# A nanobody against Holotrichia OBP4

A phenylalanine ring projects from a helix of our target, the odorant binding protein OBP4 from Holotrichia, and a nanobody is modelled against it. All structures and binding effects here are computed estimates, and none has been measured.

Target sequence: MTMFLYFLIVNIFLVETTQGAMTNAQIEATQRMIRRTCKSKMKITSDDELDGMLNGKWDNLSPATLCYLHCCVKMIKMVTGDGHVDYDSNVKQINNLPEPKRHPLTDSLNNCKDAGKSLTDKCEIAHEICKCFYFSNPGAYIIP

Starting nanobody: EVQLVESGGGLVQAGGSLRLSCVASGIIDDSTALAWYRQPPGNERDWVATIYSSDTYYADSVKGRFTVSRDNAKNTLYLQMNSLEPEDTATYYCWDPERKIWGQGTLVTVSS

Here is the predicted structure of the unmutated complex.
């Protein structure tokens, strides 16, 4: 009885972990959809600033790019209606990711939960949030 | 081509301190982001700390114990590691996100 119970518990736990996580292909497809959608909403025609952010270039961004970032974090459910970090929602979104990404992004969340707290403009807040997430672990940054 | 070279690793007792250096062969300034990662034996590389301009960022596991800093005149990134624990044992790498380059690493061993 105990051997079969441990075997069932281990198998159930492994299945739940696998079923509860997005694949890398699903993450990439979601990122492409978010970029396309938010570029269209902000009428952005060039990827230069967007790709530049992925390469660590976070200063002197156009206002359209800041609002692109707000569009992205809203679609990912990282922010409340006033544009500030939604901690509990971030925890939920992180738990949908593959396990190797969870700890790095949880660290980023804890580092960045107050990013942009003194600001009121949602696009400027999104800039501070995304910049903080990027520099908290550039290799783990997932916002397209 | 830019190269990053880490140094300052070694054997230290728990509770001790070490200061790591990472010398860049290219220009670093306030617009350059540089990061420390570490790879514990048998594990994946984990992010440790980042510096960008005057802003510093730390993993929860090292917050309050490690300090990242930079000397632009010397093209050097530093990691001051205090209150070291055996779990800090790893090869430490510096990383330039813009150029996508790693240093060769420096081994830190913390004995209990």
């Amino acid at each position: 009885m105990t051997m079969f119970l441990y075997f069932l518990i281990v198998n159930i736990f492994l299945v739940e972990t696998t079923q509860g996580a997005m694949t890398n292909a699903q993450i990439e497809a979601t990122q492409r959809m978010i970029r396309r959608t938010c570029k269209s909403k902000m009428k952005i025609t060039s990827d230069d600033e967007l790709d530049g952010m992925l390469n660590g270039k976070w200063d002197n961004l156009s206002p359209a790019t800041l609002c692109y970032l707000h569009c992205c974090v809203k679609m990912i459910k990282m922010v409340t209606g006033d544009g500030h970090v939604d901690y509990d929602s971030n925890v939920k979104q992180i738990n949908n990711l593959p396990e190797p990404k969870r700890h790095p992004l949880t660290d980023s969340l804890n580092n960045c939960k107050d990013a942009g707290k003194s600001l009121t403009d949602k696009c400027e807040i999104a800039h501070e949030i995304c910049k903080c997430f990027y520099f908290s672990n550039p290799g783990a940054y997932i916002i397209p | 081509e830019v190269q990053l070279v880490e140094s300052g690793g070694g054997l230290v007792q728990a509770g001790g301190s070490l200061r790591l250096s990472c010398v860049a062969s290219g220009i670093i300034d306030d617009s350059t982001a540089l990061a420390w990662y570490r790879q514990p034996p048998g594990n994946e590389r984990d992010w440790v700390a980042t510096i960008y301009s005057s802003d510093t960022y730390y993993a929860d596991s090292v917050k309050g114990r490690f300090t990242v800093s930079r000397d632009n005149a010397k093209n050097t990134l530093y990691l001051q590691m205090n209150s070291l624990e055996p779990e800090d044992t790893a090869t430490y790498y510096c990383w330039d996100p813009e150029r996508k380059i790693w240093g060769q690493g420096t081994l830190v061993t913390v004995s209990s």

Numbering runs sequentially along each chain, without an antibody scheme. The ring is the target's Phe135, and the binder's Ala33, Thr50, Tyr52 and Tyr57 initially lie against it. Every edit is made in the binder, on the best design so far.

## CDR2 and the neighbouring loops

Q: Could Tyr57 to Arg with Glu98 to Arg tighten the binder's hold?

A: No, the predicted hold is much looser, with no reliable pose. CDR2 loses a ring that lay against the target's Phe135. In CDR3, Glu98 formed a salt bridge with the target's Lys57, which arginine might repel. Either edit could be responsible.

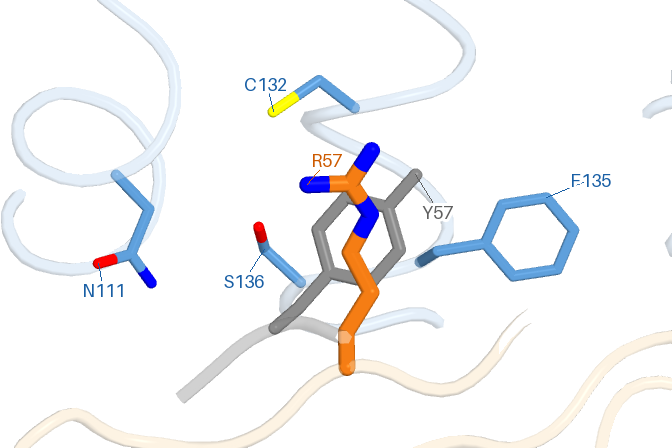
Tyr57 to Arg near the target's Phe135 and Ser136, with the old side chain gray, the new one orange and target residues blue. Here and below, any dashes link polar atoms that lie close in one sampled model; the discussion ignores those that don't recur across predictions.

Q: If we make Ala33 to Pro and Tyr57 to Phe, do we lose affinity?

A: Yes, predicted affinity falls sharply. Both original residues touched the target's Phe135. Proline constrains the CDR1 backbone, while phenylalanine keeps the ring but drops the hydroxyl. Without a convincing pose, we cannot tell which matters.

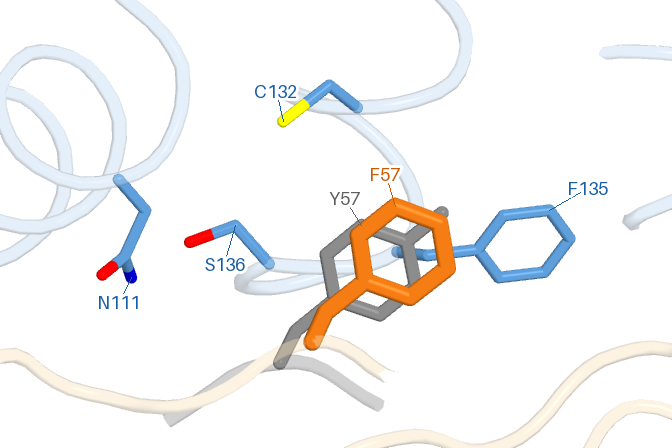
Tyr57 to Phe near the target's Cys132 and Phe135.

Q: If the binder carried Tyr57 to His and Pro97 to Tyr, would binding strengthen?

A: No, it is expected to weaken greatly. Histidine offers the target's Phe135 a smaller, more polar ring, and a bulky side chain replaces the CDR3 proline that rested on the target's Pro138. The new contacts are uncertain.

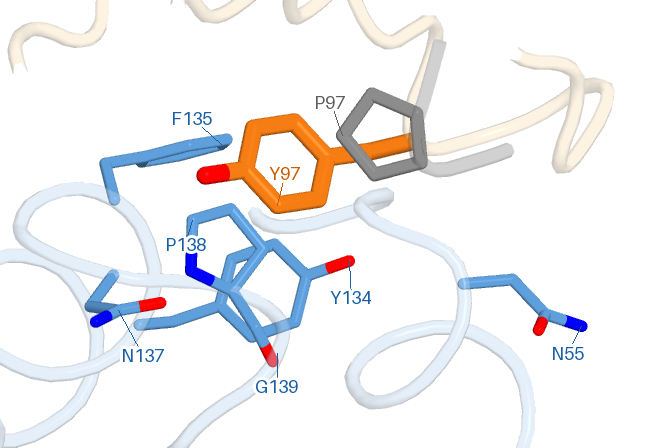
Pro97 to Tyr, overlaid on the earlier pose, near the target's Tyr134, Phe135 and Pro138.

Q: Could Tyr57 to Ser with Lys100 to Tyr give a firmer grip?

A: No, the modelled grip is far weaker, and the binder finds no clear placement. Serine offers no ring to the target's Phe135, and CDR3 gives up the lysine that hydrogen-bonded to the target's Asn55.

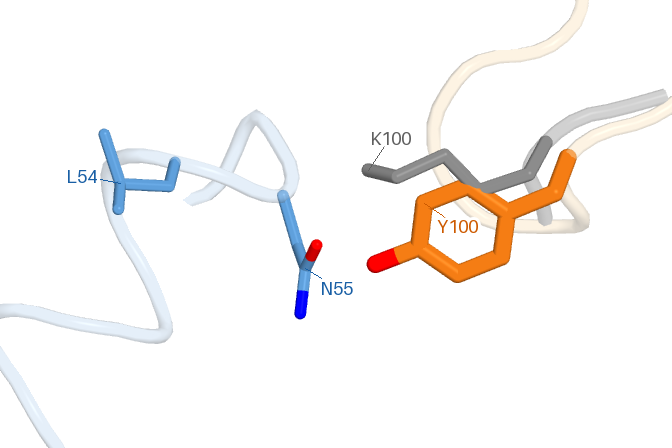
Lys100 to Tyr, overlaid on the earlier pose, near the target's Leu54 and Asn55.

Q: If we make Thr50 to Leu, does affinity suffer?

A: Yes, heavily, according to the prediction. This CDR2 threonine touched the target's Phe135 and hydrogen-bonded to its backbone. Leucine is larger and has no hydroxyl, so crowding or lost polarity may explain why no dependable pose emerges.

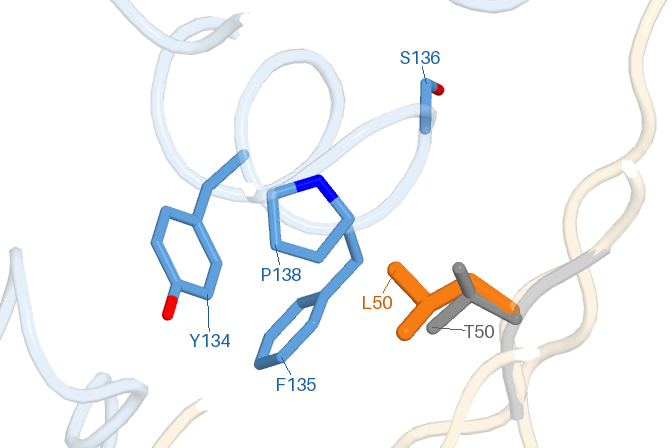
Thr50 to Leu, overlaid on the earlier pose, near the target's Phe135 and Ser136.

Q: With Tyr57 to His and Pro97 to Gly, would binding get stronger?

A: No, computed binding is much weaker, and the pose is unresolved. Glycine removes the ring that met the target's Pro138 and may loosen CDR3. Every variant replacing Tyr57 has fared badly, which suggests it matters, though each carried another edit.

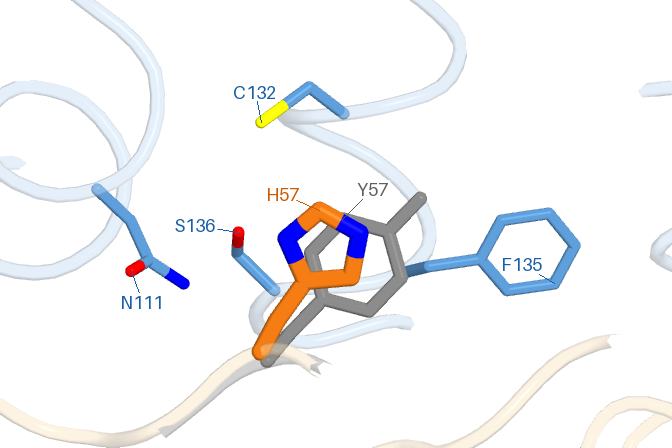
Tyr57 to His, overlaid on the earlier pose, near the target's Cys132 and Phe135.

Q: Could Tyr52 to Glu with Asp55 to Glu secure the hold?

A: No, a looser hold is predicted, with no trustworthy pose. Tyr52 lay against the target's Asp59, Lys131 and Phe135 and hydrogen-bonded to Asp59, which glutamate might repel. The binder's Asp55 only grazed the target's Lys131, making position 52 the likelier cause.

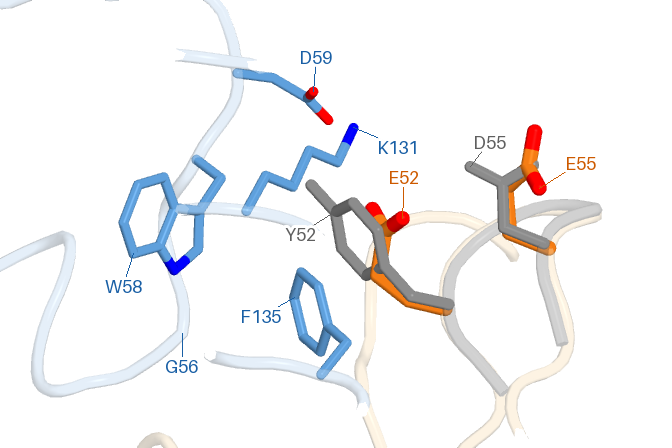
Tyr52 to Glu and Asp55 to Glu near the target's Asp59, Lys131 and Phe135.

Q: If we make Thr50 to Ile and Tyr52 to Ser, do we give up affinity?

A: Yes, a large loss is expected, and the binder's placement is doubtful. Isoleucine cannot repeat threonine's hydrogen bond to the backbone of the target's Phe135, and serine is probably too short to span the surface tyrosine covered.

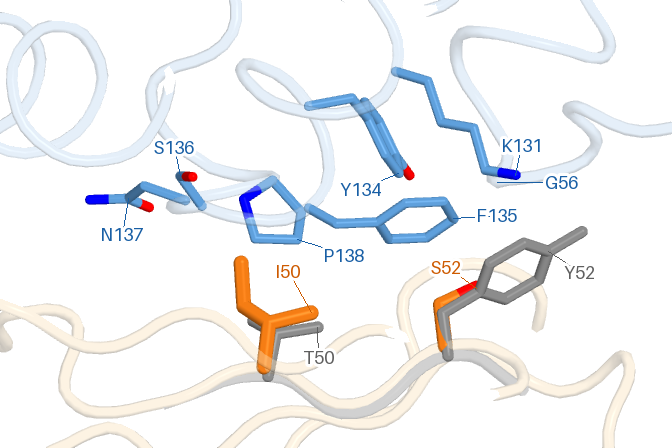
Thr50 to Ile and Tyr52 to Ser, overlaid on the earlier pose, near the target's Lys131 and Phe135.

## CDR1 and CDR3 beside the helix

Q: If the binder carried Ala33 to Glu and Pro97 to Ile, would it bind more strongly?

A: No, the model has it binding far more weakly, without a settled pose. A charge replaces the methyl group against the target's Phe135, where burying it could be costly. Isoleucine also changes the shape facing the target's Pro138.

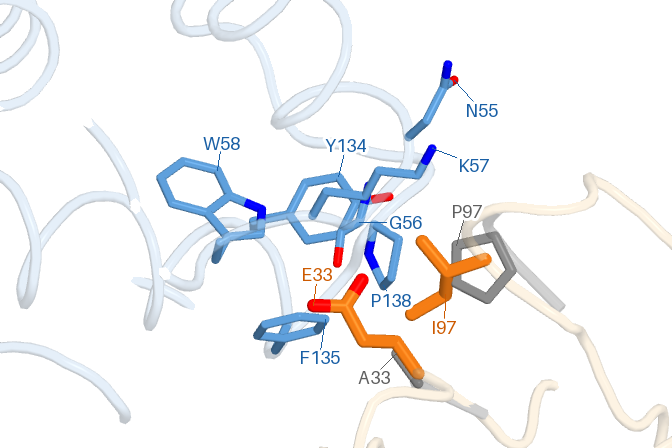
Ala33 to Glu and Pro97 to Ile, overlaid on the earlier pose, near the target's Phe135 and Pro138.

Q: Could Ala33 to Pro with Pro97 to Tyr give a tighter hold?

A: Yes, the predicted hold is tighter, and this becomes the best design so far. Pro33 keeps the contact with the target's Phe135. Tyr97 reaches beyond the target's Pro138 to Tyr134 and Phe135, and hydrogen-bonds to the Phe135 backbone.

Elsewhere, the binder's Tyr52 meets the target's Trp58, and its Tyr57 hydrogen-bonds to the target's Glu128. Less favorably, its Asp55 nears that same negative charge, and its Tyr37 lets go of the target's Asn137 and Gly139.

Both edits appeared earlier in poor variants that also replaced Tyr57. Perhaps they need that tyrosine, or each other.

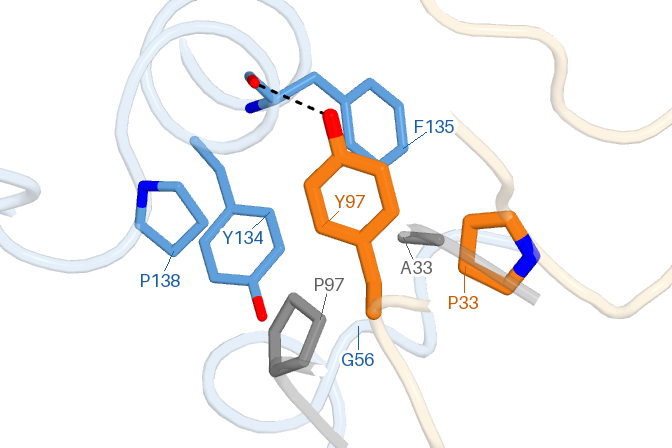
Ala33 to Pro and Pro97 to Tyr near the target's Tyr134, Phe135 and Pro138.

Q: If we now make Tyr97 to Phe, do we lose affinity?

A: Yes, computed affinity drops steeply, and the pose becomes unreliable. Only the hydroxyl is removed, which suggests that the hydrogen bond to the backbone of the target's Phe135 helps anchor this ring.

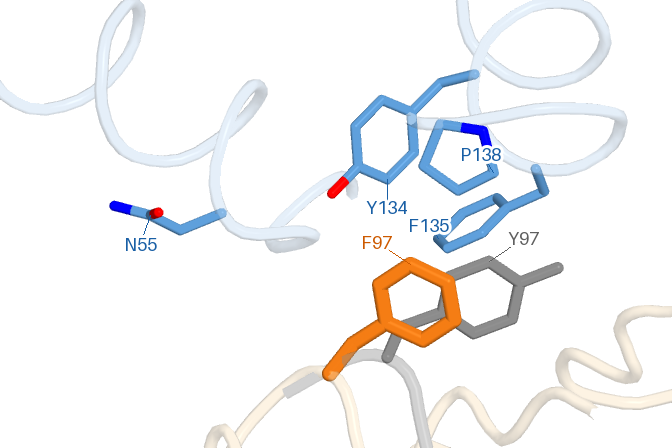
Tyr97 to Phe near the target's Tyr134, Phe135 and Pro138.

## CDR3 at the target's loop

Q: If the binder carried Glu98 to Asp, would binding strengthen?

A: No, it is predicted to weaken greatly, leaving no clear pose. Aspartate keeps the charge that paired with the target's Lys57 but is one carbon shorter, so it may not reach that partner as well.

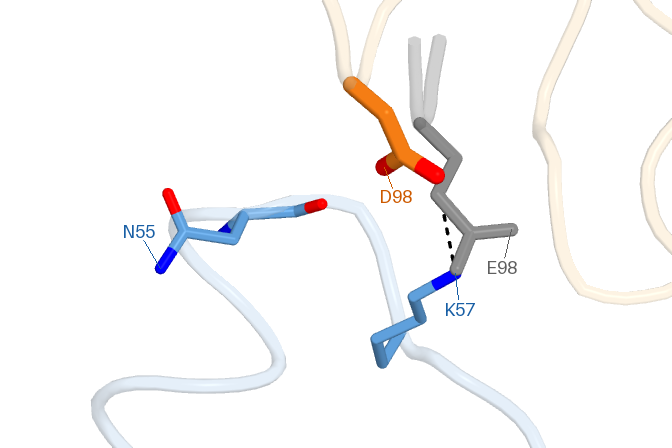
Glu98 to Asp near the target's Asn55 and Lys57.

Q: Could Glu98 to Ile tighten the grip?

A: Yes, the modelled grip tightens, and we carry Ile98 forward. The salt bridge gives way to packing against the target's Gly56 and Lys57. Since aspartate fared badly, reach and nonpolar surface seem to matter more here than charge.

The binder's Tyr37 and Lys100 gain hydrogen bonds to the target backbone at Ser136 and Asn55, respectively, while its Asp55 loses a salt bridge with the target's Lys131.

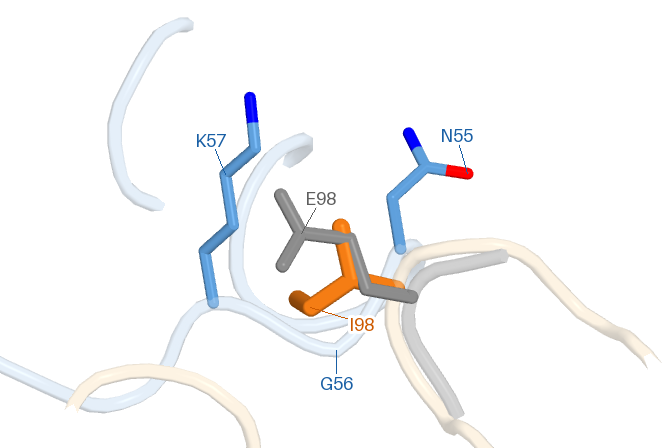
Glu98 to Ile near the target's Gly56 and Lys57.

## Around the Phe135 ring

Q: If we make Tyr52 to His and Asp55 to Ser, does affinity fall?

A: No, we gain predicted affinity, and both edits join the best design so far. His52 preserves the packing on the target's Trp58, Asp59 and Phe135, trading a hydrogen bond to the Asp59 backbone for one to Lys131. The binder's Lys63 gains one to the backbone of the target's Asn111.

Neither residue at binder position 55 makes lasting contact, though removing a charge near the target's Glu128 might help. We cannot divide the credit.

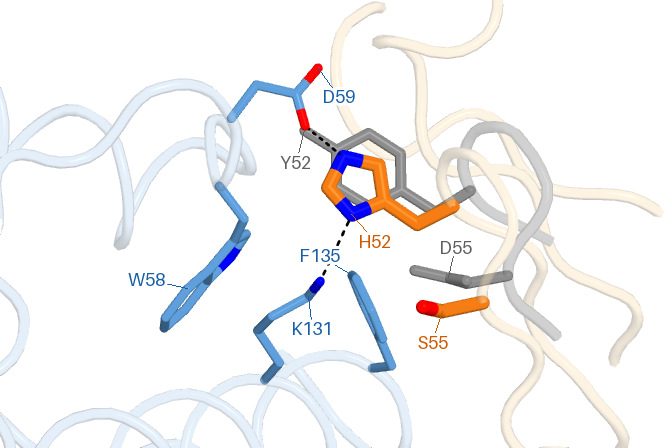
Tyr52 to His and Asp55 to Ser near the target's Trp58, Asp59, Lys131 and Phe135.

Q: With Pro33 to Thr and Lys100 to Asn, would binding get stronger?

A: No, much weaker binding is expected, with an uncertain pose. Threonine puts a polar group where proline met the target's Phe135, and asparagine may be too short to reach the backbone of the target's Asn55.

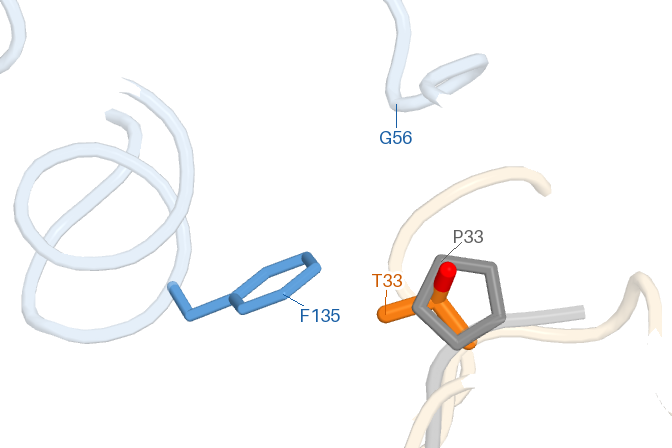
Pro33 to Thr, overlaid on the earlier pose, near the target's Gly56 and Phe135.

Q: Could His52 to Arg firm up the hold?

A: No, the computed hold is far looser, and no convincing pose remains. Histidine fitted against the target's Trp58, Asp59 and Phe135. Arginine might pair with Asp59, but it is long, flexible and probably unwelcome beside the target's positive Lys131.

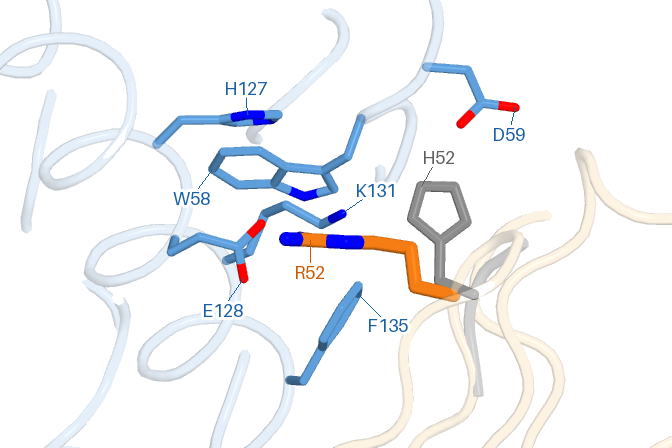
His52 to Arg, overlaid on the earlier pose, near the target's Trp58, Asp59, Lys131 and Phe135.

Q: If we make Asp30 to Asn and Tyr97 to His, do we lose affinity?

A: Yes, the predicted loss is large. His97 still touches the target's Phe135 and Pro138, but loses Tyr134 and the hydrogen bond to the Phe135 backbone. Position 30 in CDR1 makes no lasting contact either way, so the shorter side chain at 97 is the likelier cause.

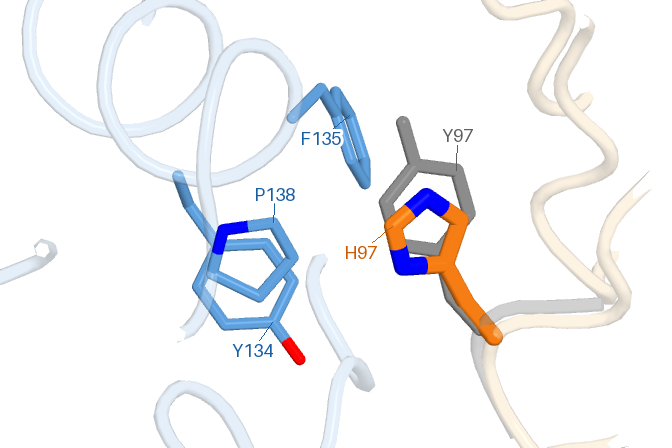
Tyr97 to His near the target's Tyr134, Phe135 and Pro138.

## What this target wants

The best design overall carries Ala33 to Pro, Tyr52 to His, Asp55 to Ser, Pro97 to Tyr and Glu98 to Ile. It is predicted to bind far better than the start, with a confidently modelled interface.

Final nanobody: EVQLVESGGGLVQAGGSLRLSCVASGIIDDSTPLAWYRQPPGNERDWVATIHSSSTYYADSVKGRFTVSRDNAKNTLYLQMNSLEPEDTATYYCWDYIRKIWGQGTLVTVSS

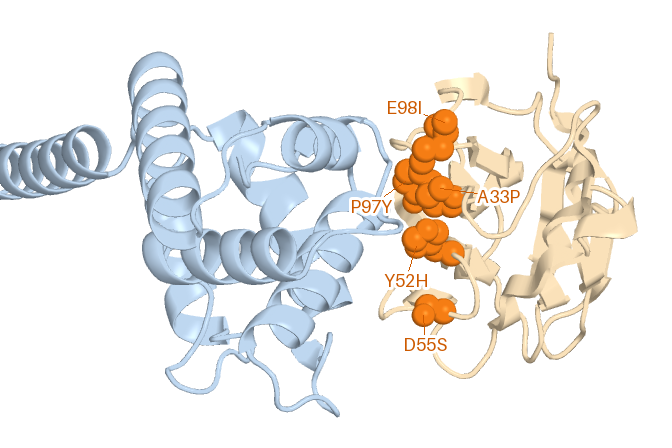
The final complex, with the target pale blue, the binder pale orange and side chains that differ from the start as orange spheres.

The predictions favor surrounding the target's Phe135 with rings and small side chains while hydrogen-bonding to its backbone. On the binder, that means proline at 33, threonine at 50, a compact polar ring at 52 and tyrosines at 57 and 97. Tyr97 appears to need its hydroxyl, and Tyr57 hydrogen-bonds to the target's Glu128 and Lys131.

At the target's loop, they favor nonpolar Ile98 against Gly56 and Lys57, with the binder's Lys100 reaching the target's Asn55. The framework contributes too: the binder's Tyr37 and Trp47 meet the target's Phe135 and Ser136, its Asp60 pairs with the target's Lys113, and its Lys63 reaches the target's Asn111.

On the binder, they argue against leucine at 50, arginine at 52, phenylalanine at 97 and aspartate at 98. More tentatively, because these edits came paired with others, they discourage replacing Tyr57 or Lys100, or putting glutamate at 33 or 52.